The starting design was a 120-residue nanobody against a bacterial DUF1330 domain-containing protein.

Target sequence: MTAYLIGQMLVSNCEQYEVYKAMSTEIVKRFNGRFLTRGGEKVALEGEVEARRVVIVEFPSTEDGRRFYDSDAYRQARSLREGAASDIQLFLVAGFEP

Starting nanobody: QVQLVESGGGMVQPGGSLRLSCAASGFTSTNFLESWVRRAPGKGPEWVSDIYDKAGLIWYADSVKGRFTISRDNAKNTLYLQMNSLKPEDTALYYCARDDLDGPNDYEHWGQGTQVTVSS

The two are predicted to dock like this:
Amino acid sequence: MTAYLIGQMLVSNCEQYEVYKAMSTEIVKRFNGRFLTRGGEKVALEGEVEARRVVIVEFPSTEDGRRFYDSDAYRQARSLREGAASDIQLFLVAGFEP
Amino acid sequence: QVQLVESGGGMVQPGGSLRLSCAASGFTSTNFLESWVRRAPGKGPEWVSDIYDKAGLIWYADSVKGRFTISRDNAKNTLYLQMNSLKPEDTALYYCARDDLDGPNDYEHWGQGTQVTVSS
């Protein structure tokens, strides 16, 4: 079952965040993930527009998304994110059966 | 327009060495991740190695650690893969790829590939 990792965060240190972005992008590919949006422009439709950076990653399954997040490689990348971003939400949402 | 061109493939015996090159042209981004990916006959793509030169970060798949070395020449805008101690299992079409980390809709570019064949 396809799964989507939804990420939202405020970037506070652009240079350090760029290192995190490179590391996390490599790890996403390693776990067969694909970026659907990566800090894309937002268009307000109703309510306040989400001010945080938004990332959506498609994984082949929830398990692949969990293995990505729990990997030693991502744990290392996460420490860089903690110094470069705040107000962080990351969660997996189950998709439909392919 | 952007282009990636792989070269340096060929036939070698087990234990031999090859150096692959990937010449990049037309790219304007300075914030990018570069990769080598291979596809063996009848198999899907297998990631080999990444480099994020801006921060000096390099990664290898376990199957190639200690045998392959990724590098780049910034002046020539060329990515390299030095392959030593080659095995029959390394036989594949090798591609370089480039992900422009600042691009919203164009975060992956691929070359045409160069064939590596390891056999007696």
């Amino acid at each position: 079952m396809t799964a989507y990792l939804i990420g939202q965060m405020l970037v506070s240190n652009c240079e350090q965040y760029e290192v995190y972005k490179a590391m996390s992008t490599e790890i996403v590919k390693r776990f067969n993930g694909r970026f659907l949006t990566r800090g894309g422009e937002k268009v307000a439709l109703e309510g306040e527009v989400e001010a945080r950076r938004v990332v959506i990653v498609e994984f082949p399954s929830t398990e692949d998304g969990r293995r990505f997040y729990d990997s030693d490689a991502y744990r290392q990348a996460r420490s860089l994110r903690e110094g470069a971003a705040s107000d962080i939400q990351l969660f997996l949402v189950a998709g439909f059966e392919p | 327009q952007v282009q990636l061109v792989e070269s340096g493939g060929g036939m070698v015996q087990p234990g031999g060495s090859l150096r692959l090159s990937c010449a990049a042209s037309g790219f304007t981004s300075t914030n990018f991740l570069e990769s080598w990916v291979r596809r063996a006959p009848g198999k899907g793509p297998e990631w080999v190695s990444d480099i994020y030169d801006k921060a000096g970060l390099i990664w290898y798949a376990d199957s190639v650690k200690g045998r392959f070395t990724i590098s780049r020449d910034n002046a020539k805008n060329t990515l390299y893969l030095q392959m030593n101690s080659l095995k029959p299992e390394d036989t594949a079409l090798y591609y370089c790829a480039r992900d422009d980390l600042d691009g919203p809709n164009d975060y992956e570019h691929w070359g045409q590939g160069t064939q590596v064949t390891v056999s007696s």

All structures and binding effects described here were computed, not measured. Numbering is sequential along each chain and follows no antibody scheme.

The nanobody sat along a target helix. Binder Y52, A55 and L57 covered target A22, V19 and M23 respectively, while binder L33, W47, D50 and W59 gathered around the stretch from M23 to R30. In CDR3, L101 lay against the helix, D99 formed salt bridges with target K29 and R38, and D102 paired with target K21. Each trial mutated the parent sequence, meaning the best binder so far.

## Trial 1: W59R

Predicted binding after W59R deteriorated sharply. This CDR2 tryptophan had rested on target M23 and E26, and the variant could not be placed reliably. A broad ring apparently suited the patch better than a charge complementary to E26.

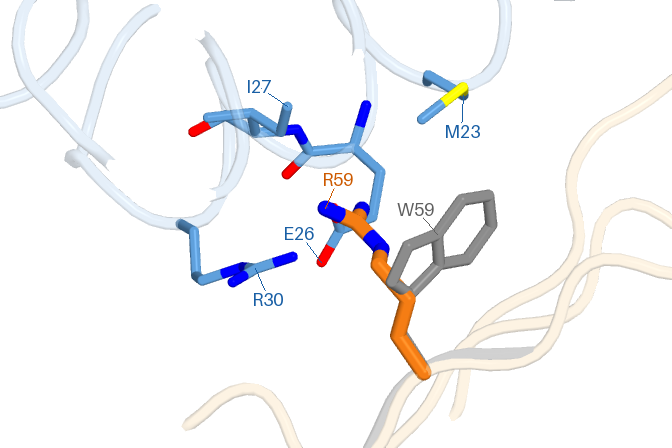
W59R overlaid on the parent pose near target M23, E26 and R30, with the old side chain gray, the new one orange and target residues blue. Dashes in these pictures mark polar contacts in a single prediction; some don't hold up in repeat predictions, and the text doesn't count them.

## Trial 2: G103H

Under G103H, interaction with the target was predicted to be disfavoured. The CDR3 glycine had only grazed target R38, and histidine left the binding mode uncertain. The loop may not have accommodated so bulky a residue.

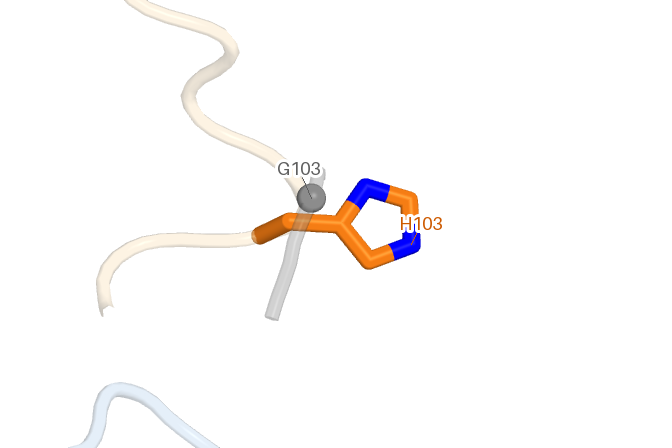
G103H on the parent pose, with no target residue near enough to draw.

## Trial 3: Y107F

With Y107F in place, the modelled binder appeared to match the parent sequence, which was retained. The CDR3 tyrosine had merely brushed target R34 and phenylalanine made no lasting contact, so the hydroxyl seemed dispensable here.

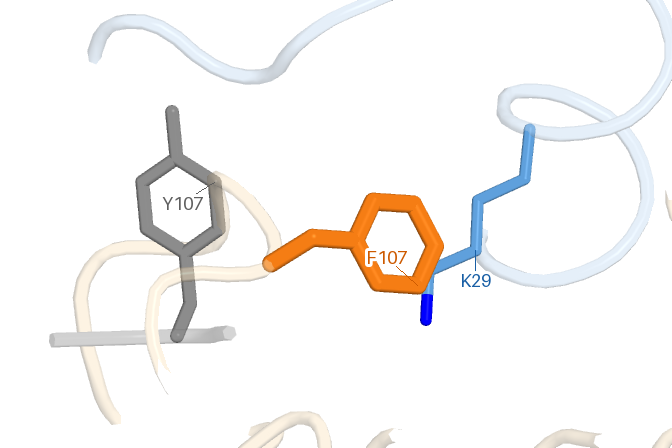
Y107F near target K29, with the parent laid onto the new pose.

## Trial 4: Y52I

The computed effect of Y52I was detrimental. The CDR2 ring had covered target A22, and isoleucine gave no dependable pose. A flat ring probably fitted over the small alanine better than a branched chain.

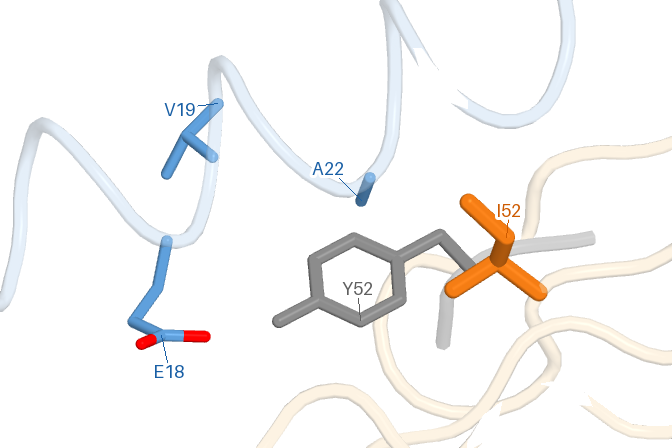
Y52I beside target E18, V19 and A22.

## Trial 5: N31L

Modelled binding fell steeply after N31L. The CDR1 asparagine had sat at the fringe of target E18 and K21, and the variant had no clear placement. Such light contact did not explain the loss, though leucine may have crowded this charged edge.

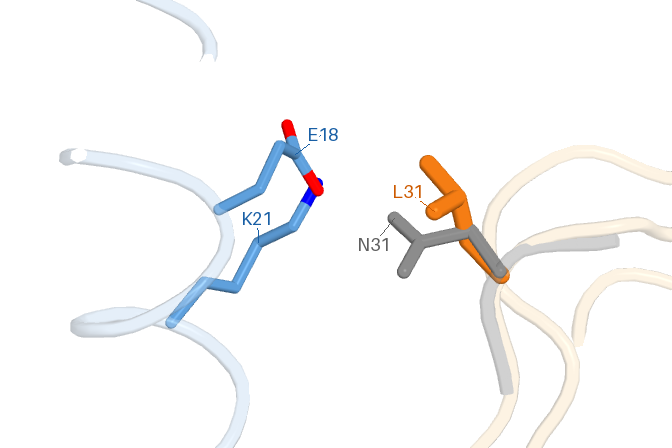
N31L on the parent pose, beside target E18 and K21.

## Trial 6: D50K and D100H

D50K with D100H was predicted to disfavour binding strongly. Binder D50 had lain against the like-charged target E26, and D100 had skimmed target R38. Although lysine might have relieved that repulsion, no reliable complex emerged, and neither mutation could be blamed individually.

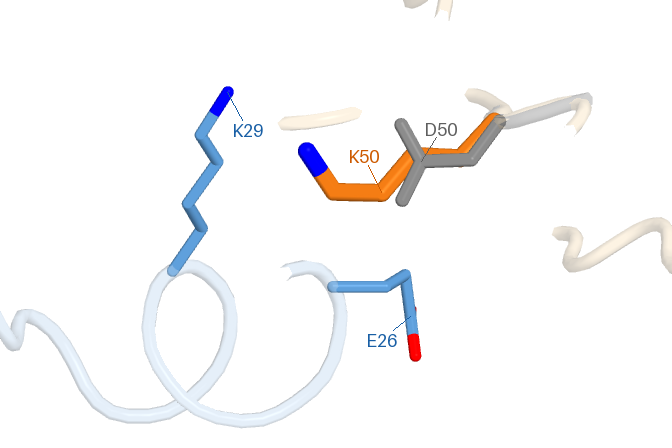
D50K on the parent pose, beside target E26 and K29.

## Trial 7: L33V and D102H

Carrying L33V and D102H, the binder was predicted to underperform the parent sequence. L33 in CDR1 had contacted target T25 and E26, while D102 had paired with target K21. The new pose was uncertain; shorter reach, lost charge or both could have been responsible.

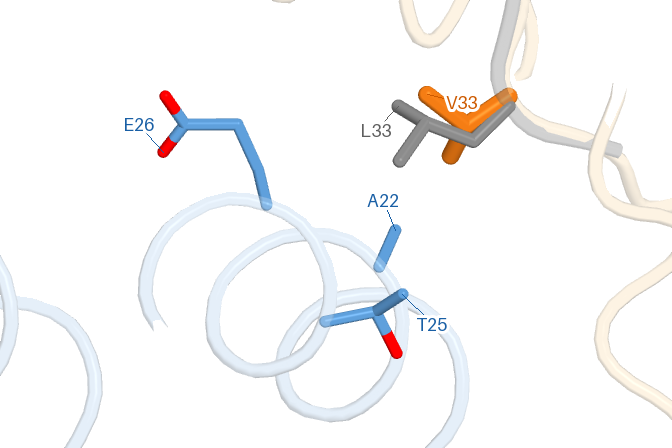
L33V on the parent pose, beside target A22, T25 and E26.

## Trial 8: D50R

The modelled effect of D50R was severely detrimental. Aspartate had touched target E26, yet the oppositely charged arginine found no settled arrangement. It may have been too large, or been repelled by target K29, one helical turn along.

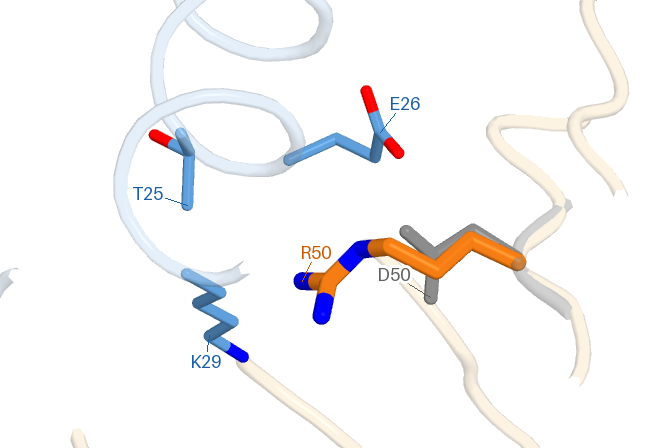
D50R on the parent pose, beside target T25, E26 and K29.

## Trial 9: Y107R

Predicted binding after Y107R remained comparable, and the mutation was not kept. Tyrosine's glancing contact with target R34 gave way to no persistent contact. As with phenylalanine, this suggested that the position contributed little in this parent sequence.

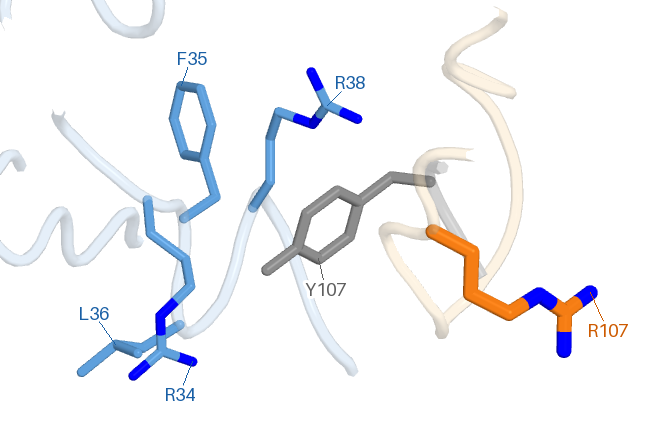
Y107R near target R34, F35 and R38.

## Trial 10: Y52P and E108D

Under Y52P and E108D, the computed interaction was heavily disfavoured. Y52 had covered target A22, whereas E108 in CDR3 had scarcely reached target K29. The variant lacked a credible pose. Proline removed the ring and may have distorted CDR2, but its effect was not isolated.

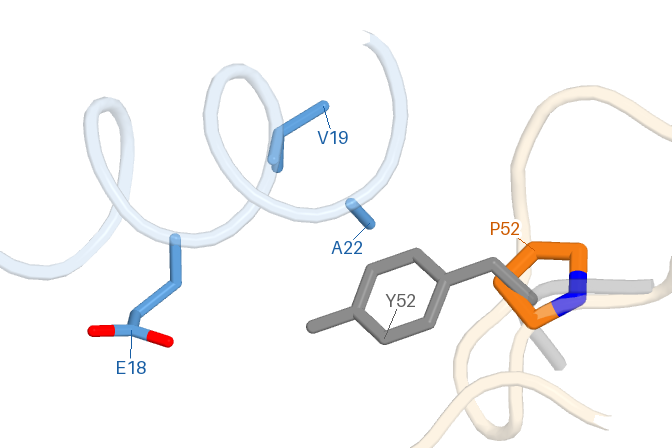
Y52P on the parent pose, beside target E18, V19 and A22.

## Trial 11: D50N

With D50N, the modelled binder fell short of the parent sequence. Asparagine offered similar size without the charge beside target E26, yet could not be positioned with confidence. Together with the lysine and arginine variants, this suggested that the acid itself was useful.

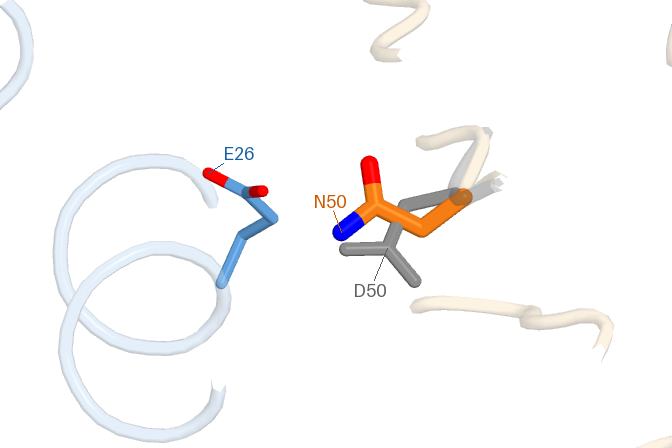
D50N on the parent pose, beside target E26.

## Trial 12: L57K and L101V

The joint effect of L57K and L101V was predicted to be harmful. L57 had leaned on target M23, and L101 on target K21, A22 and T25. No trustworthy pose remained, plausibly because charging one leucine and shortening the other eroded nonpolar packing.

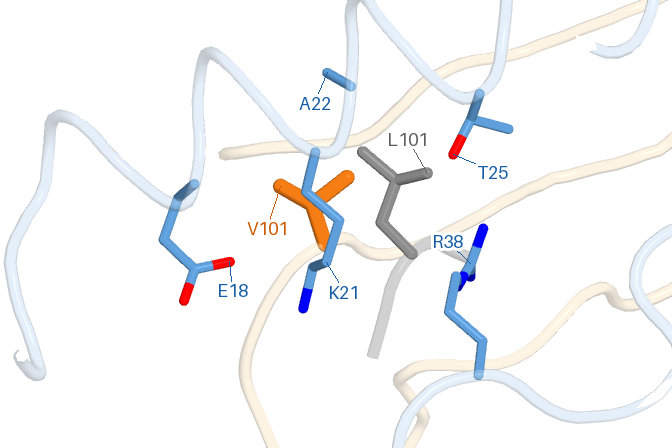
L101V among target E18, K21, A22, T25 and R38.

## Trial 13: L101P

Computed binding deteriorated greatly after L101P. Besides packing against the helix, L101 had made a backbone hydrogen bond to target K21. Proline has less reach and constrains the backbone, either of which might explain why the variant's placement was unresolved.

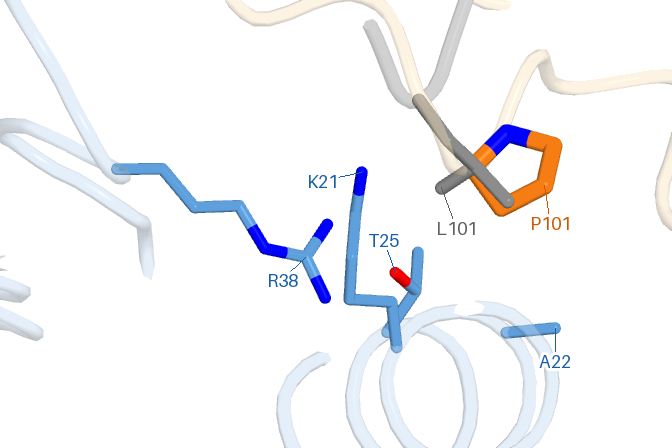
L101P among target K21, A22, T25 and R38.

## Trial 14: D99N and D102S

With D99N and D102S, interaction was expected to be far weaker. These CDR3 acids had formed salt bridges to target K29, R38 and K21, and their neutral replacements yielded no convincing complex. Charge pairing probably mattered, though each acid's share was unknown.

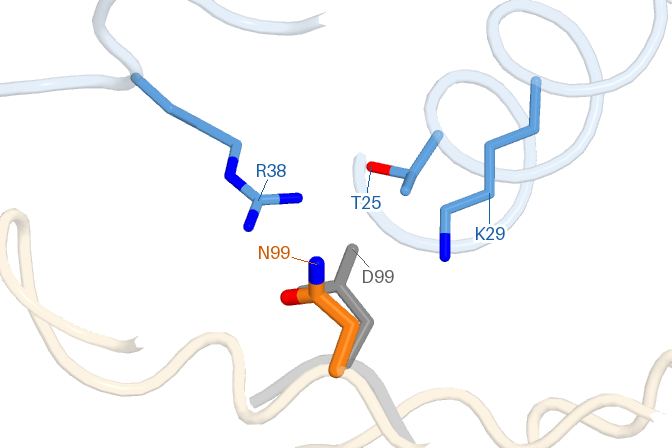
D99N on the parent pose, beside target T25, K29 and R38.

## Trial 15: N31H and W59R

Bearing N31H and W59R, the binder was predicted to trail the parent sequence badly. N31 had lightly touched target E18 and K21, W59 had covered target M23 and E26, and the new pose was indeterminate. W59R alone had already been very costly, so histidine's effect could not be read.

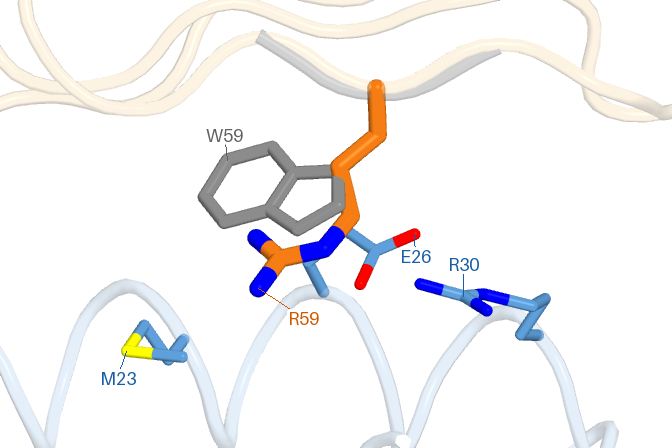
W59R on the parent pose, beside target M23, E26 and R30.

## Trial 16: G103S and D106P

The predicted effect of G103S with D106P was favourable, and both entered the parent sequence. Where glycine had grazed target R38, S103 made a backbone hydrogen bond to it. D106 had lacked a stable partner, whereas P106 nestled against target F35 and R38. CDR3 thus engaged the target's strands, perhaps helped by a stiffer loop, although neither mutation was tried alone.

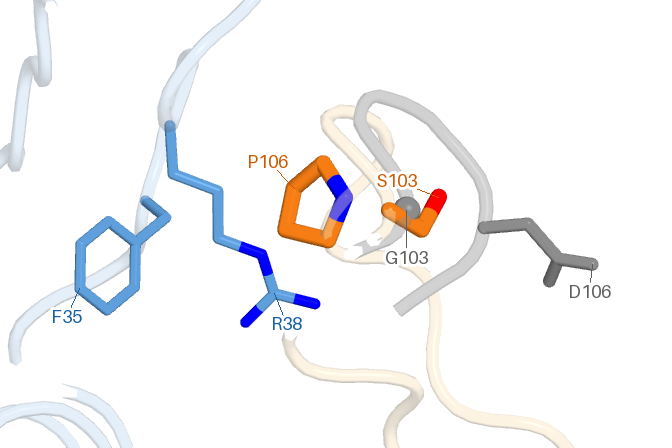
D106P and G103S beside target F35 and R38, with the earlier binder laid onto the new pose.

## Trial 17: N31G

Modelled binding improved greatly after N31G, which was carried forward. Asparagine had brushed target E18 and K21, and glycine brushed only E18. Elsewhere, target K29 gained a hydrogen bond from binder S35 and a salt bridge from D50, and binder Y52 hydrogen-bonded to target E18. Binder A55 and L101 lost their packing against target V19 and T25 respectively, and E108 lost a salt bridge to target K29.

Removing the side chain may have let the nanobody settle differently, consistent with the poor showing of the leucine and histidine variants.

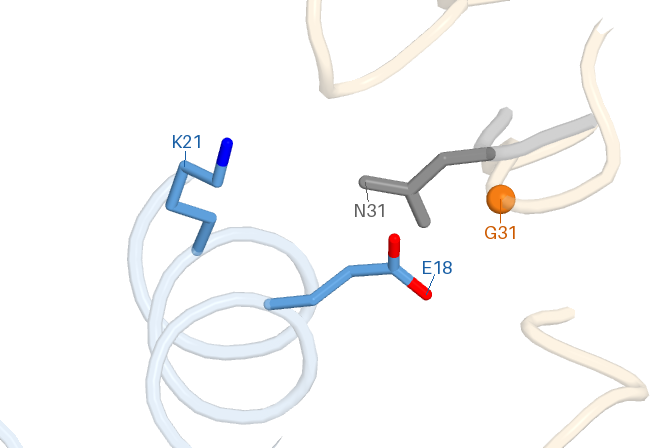
N31G beside target E18 and K21.

## Trial 18: L33D and Y107W

Under L33D and Y107W, predicted interaction was strongly disfavoured relative to the new parent sequence. L33 had rested on target T25, and Y107 by now lay against target R34 and F35, hydrogen-bonding to the F35 backbone. Both replacements met target K29 instead, D33 through a salt bridge and W107 through packing. The pose shifted, and binder W59 lost its hydrogen bond to target E26. The new charge pair apparently could not offset these losses.

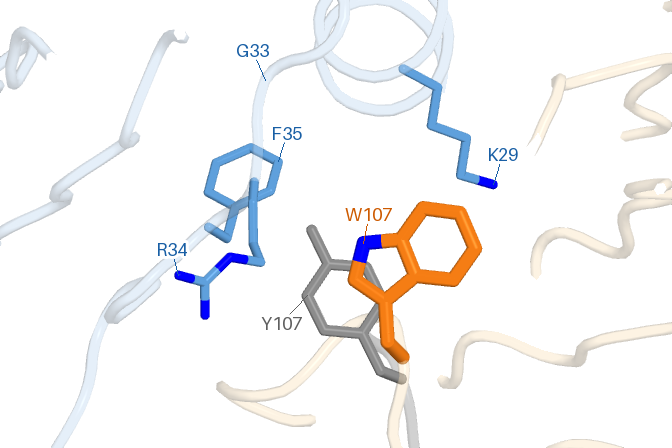
Y107W near target K29, G33, R34 and F35.

## Trial 19: W59Y and P104Q

With W59Y and P104Q, the modelled binder underperformed the parent sequence, which was retained. Y59 still touched target E26 and reached R30, but lacked tryptophan's M23 contact and E26 hydrogen bond. In CDR3, Q104 lay against target G40 as proline had. Binder A55 regained target V19, while Y107 traded its R34 packing and F35 hydrogen bond for contact with target K29. Either mutation could have caused the decline.

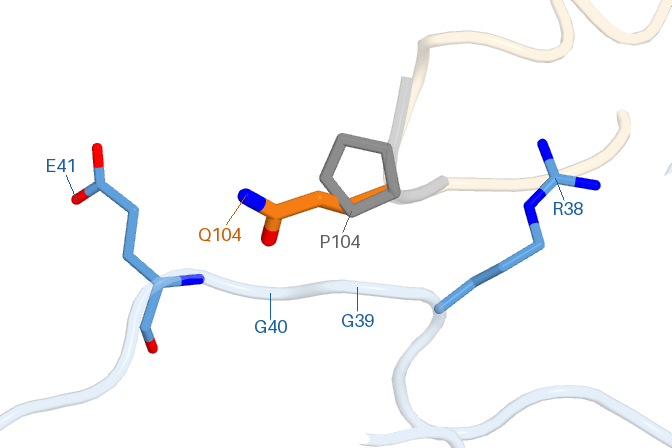
P104Q near target R38, G39, G40 and E41.

## What the target wants

The best design carried N31G, G103S and D106P. It was predicted to bind far better than the start, with a confidently modelled interface.

Final sequence: QVQLVESGGGMVQPGGSLRLSCAASGFTSTGFLESWVRRAPGKGPEWVSDIYDKAGLIWYADSVKGRFTISRDNAKNTLYLQMNSLKPEDTALYYCARDDLDSPNPYEHWGQGTQVTVSS

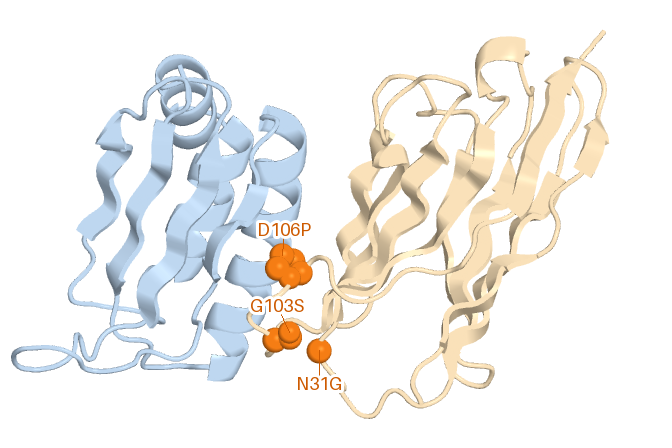
The final complex, with the target pale blue, the binder pale orange and side chains that differ from the start as orange spheres.

The predictions favoured aromatic and aliphatic cover along the target helix: binder Y52 over E18, V19 and A22, W59 over M23 and E26, and leucines 33, 57 and 101 against T25, M23 and the K21 region respectively. Framework W47 added packing against target E26 and K29.

They also favoured complementary charges, with binder D50, D99 and D102 paired to target K29, R38 and K21, and binder K54 to target E18. Glycine was preferred at binder position 31. Across the target's strands and adjoining loop, the preferred CDR3 combined S103, P104, P106 and Y107, the last being well engaged in the final design despite its early tolerance of change.

The computed results argued against bulky residues at binder positions 31 and 103, arginine at 59, proline at 101, losing the ring at 52, and neutralising D99 and D102 together. They also favoured keeping D50, whose apparent conflict with target E26 came with a salt bridge to target K29 in the final pose.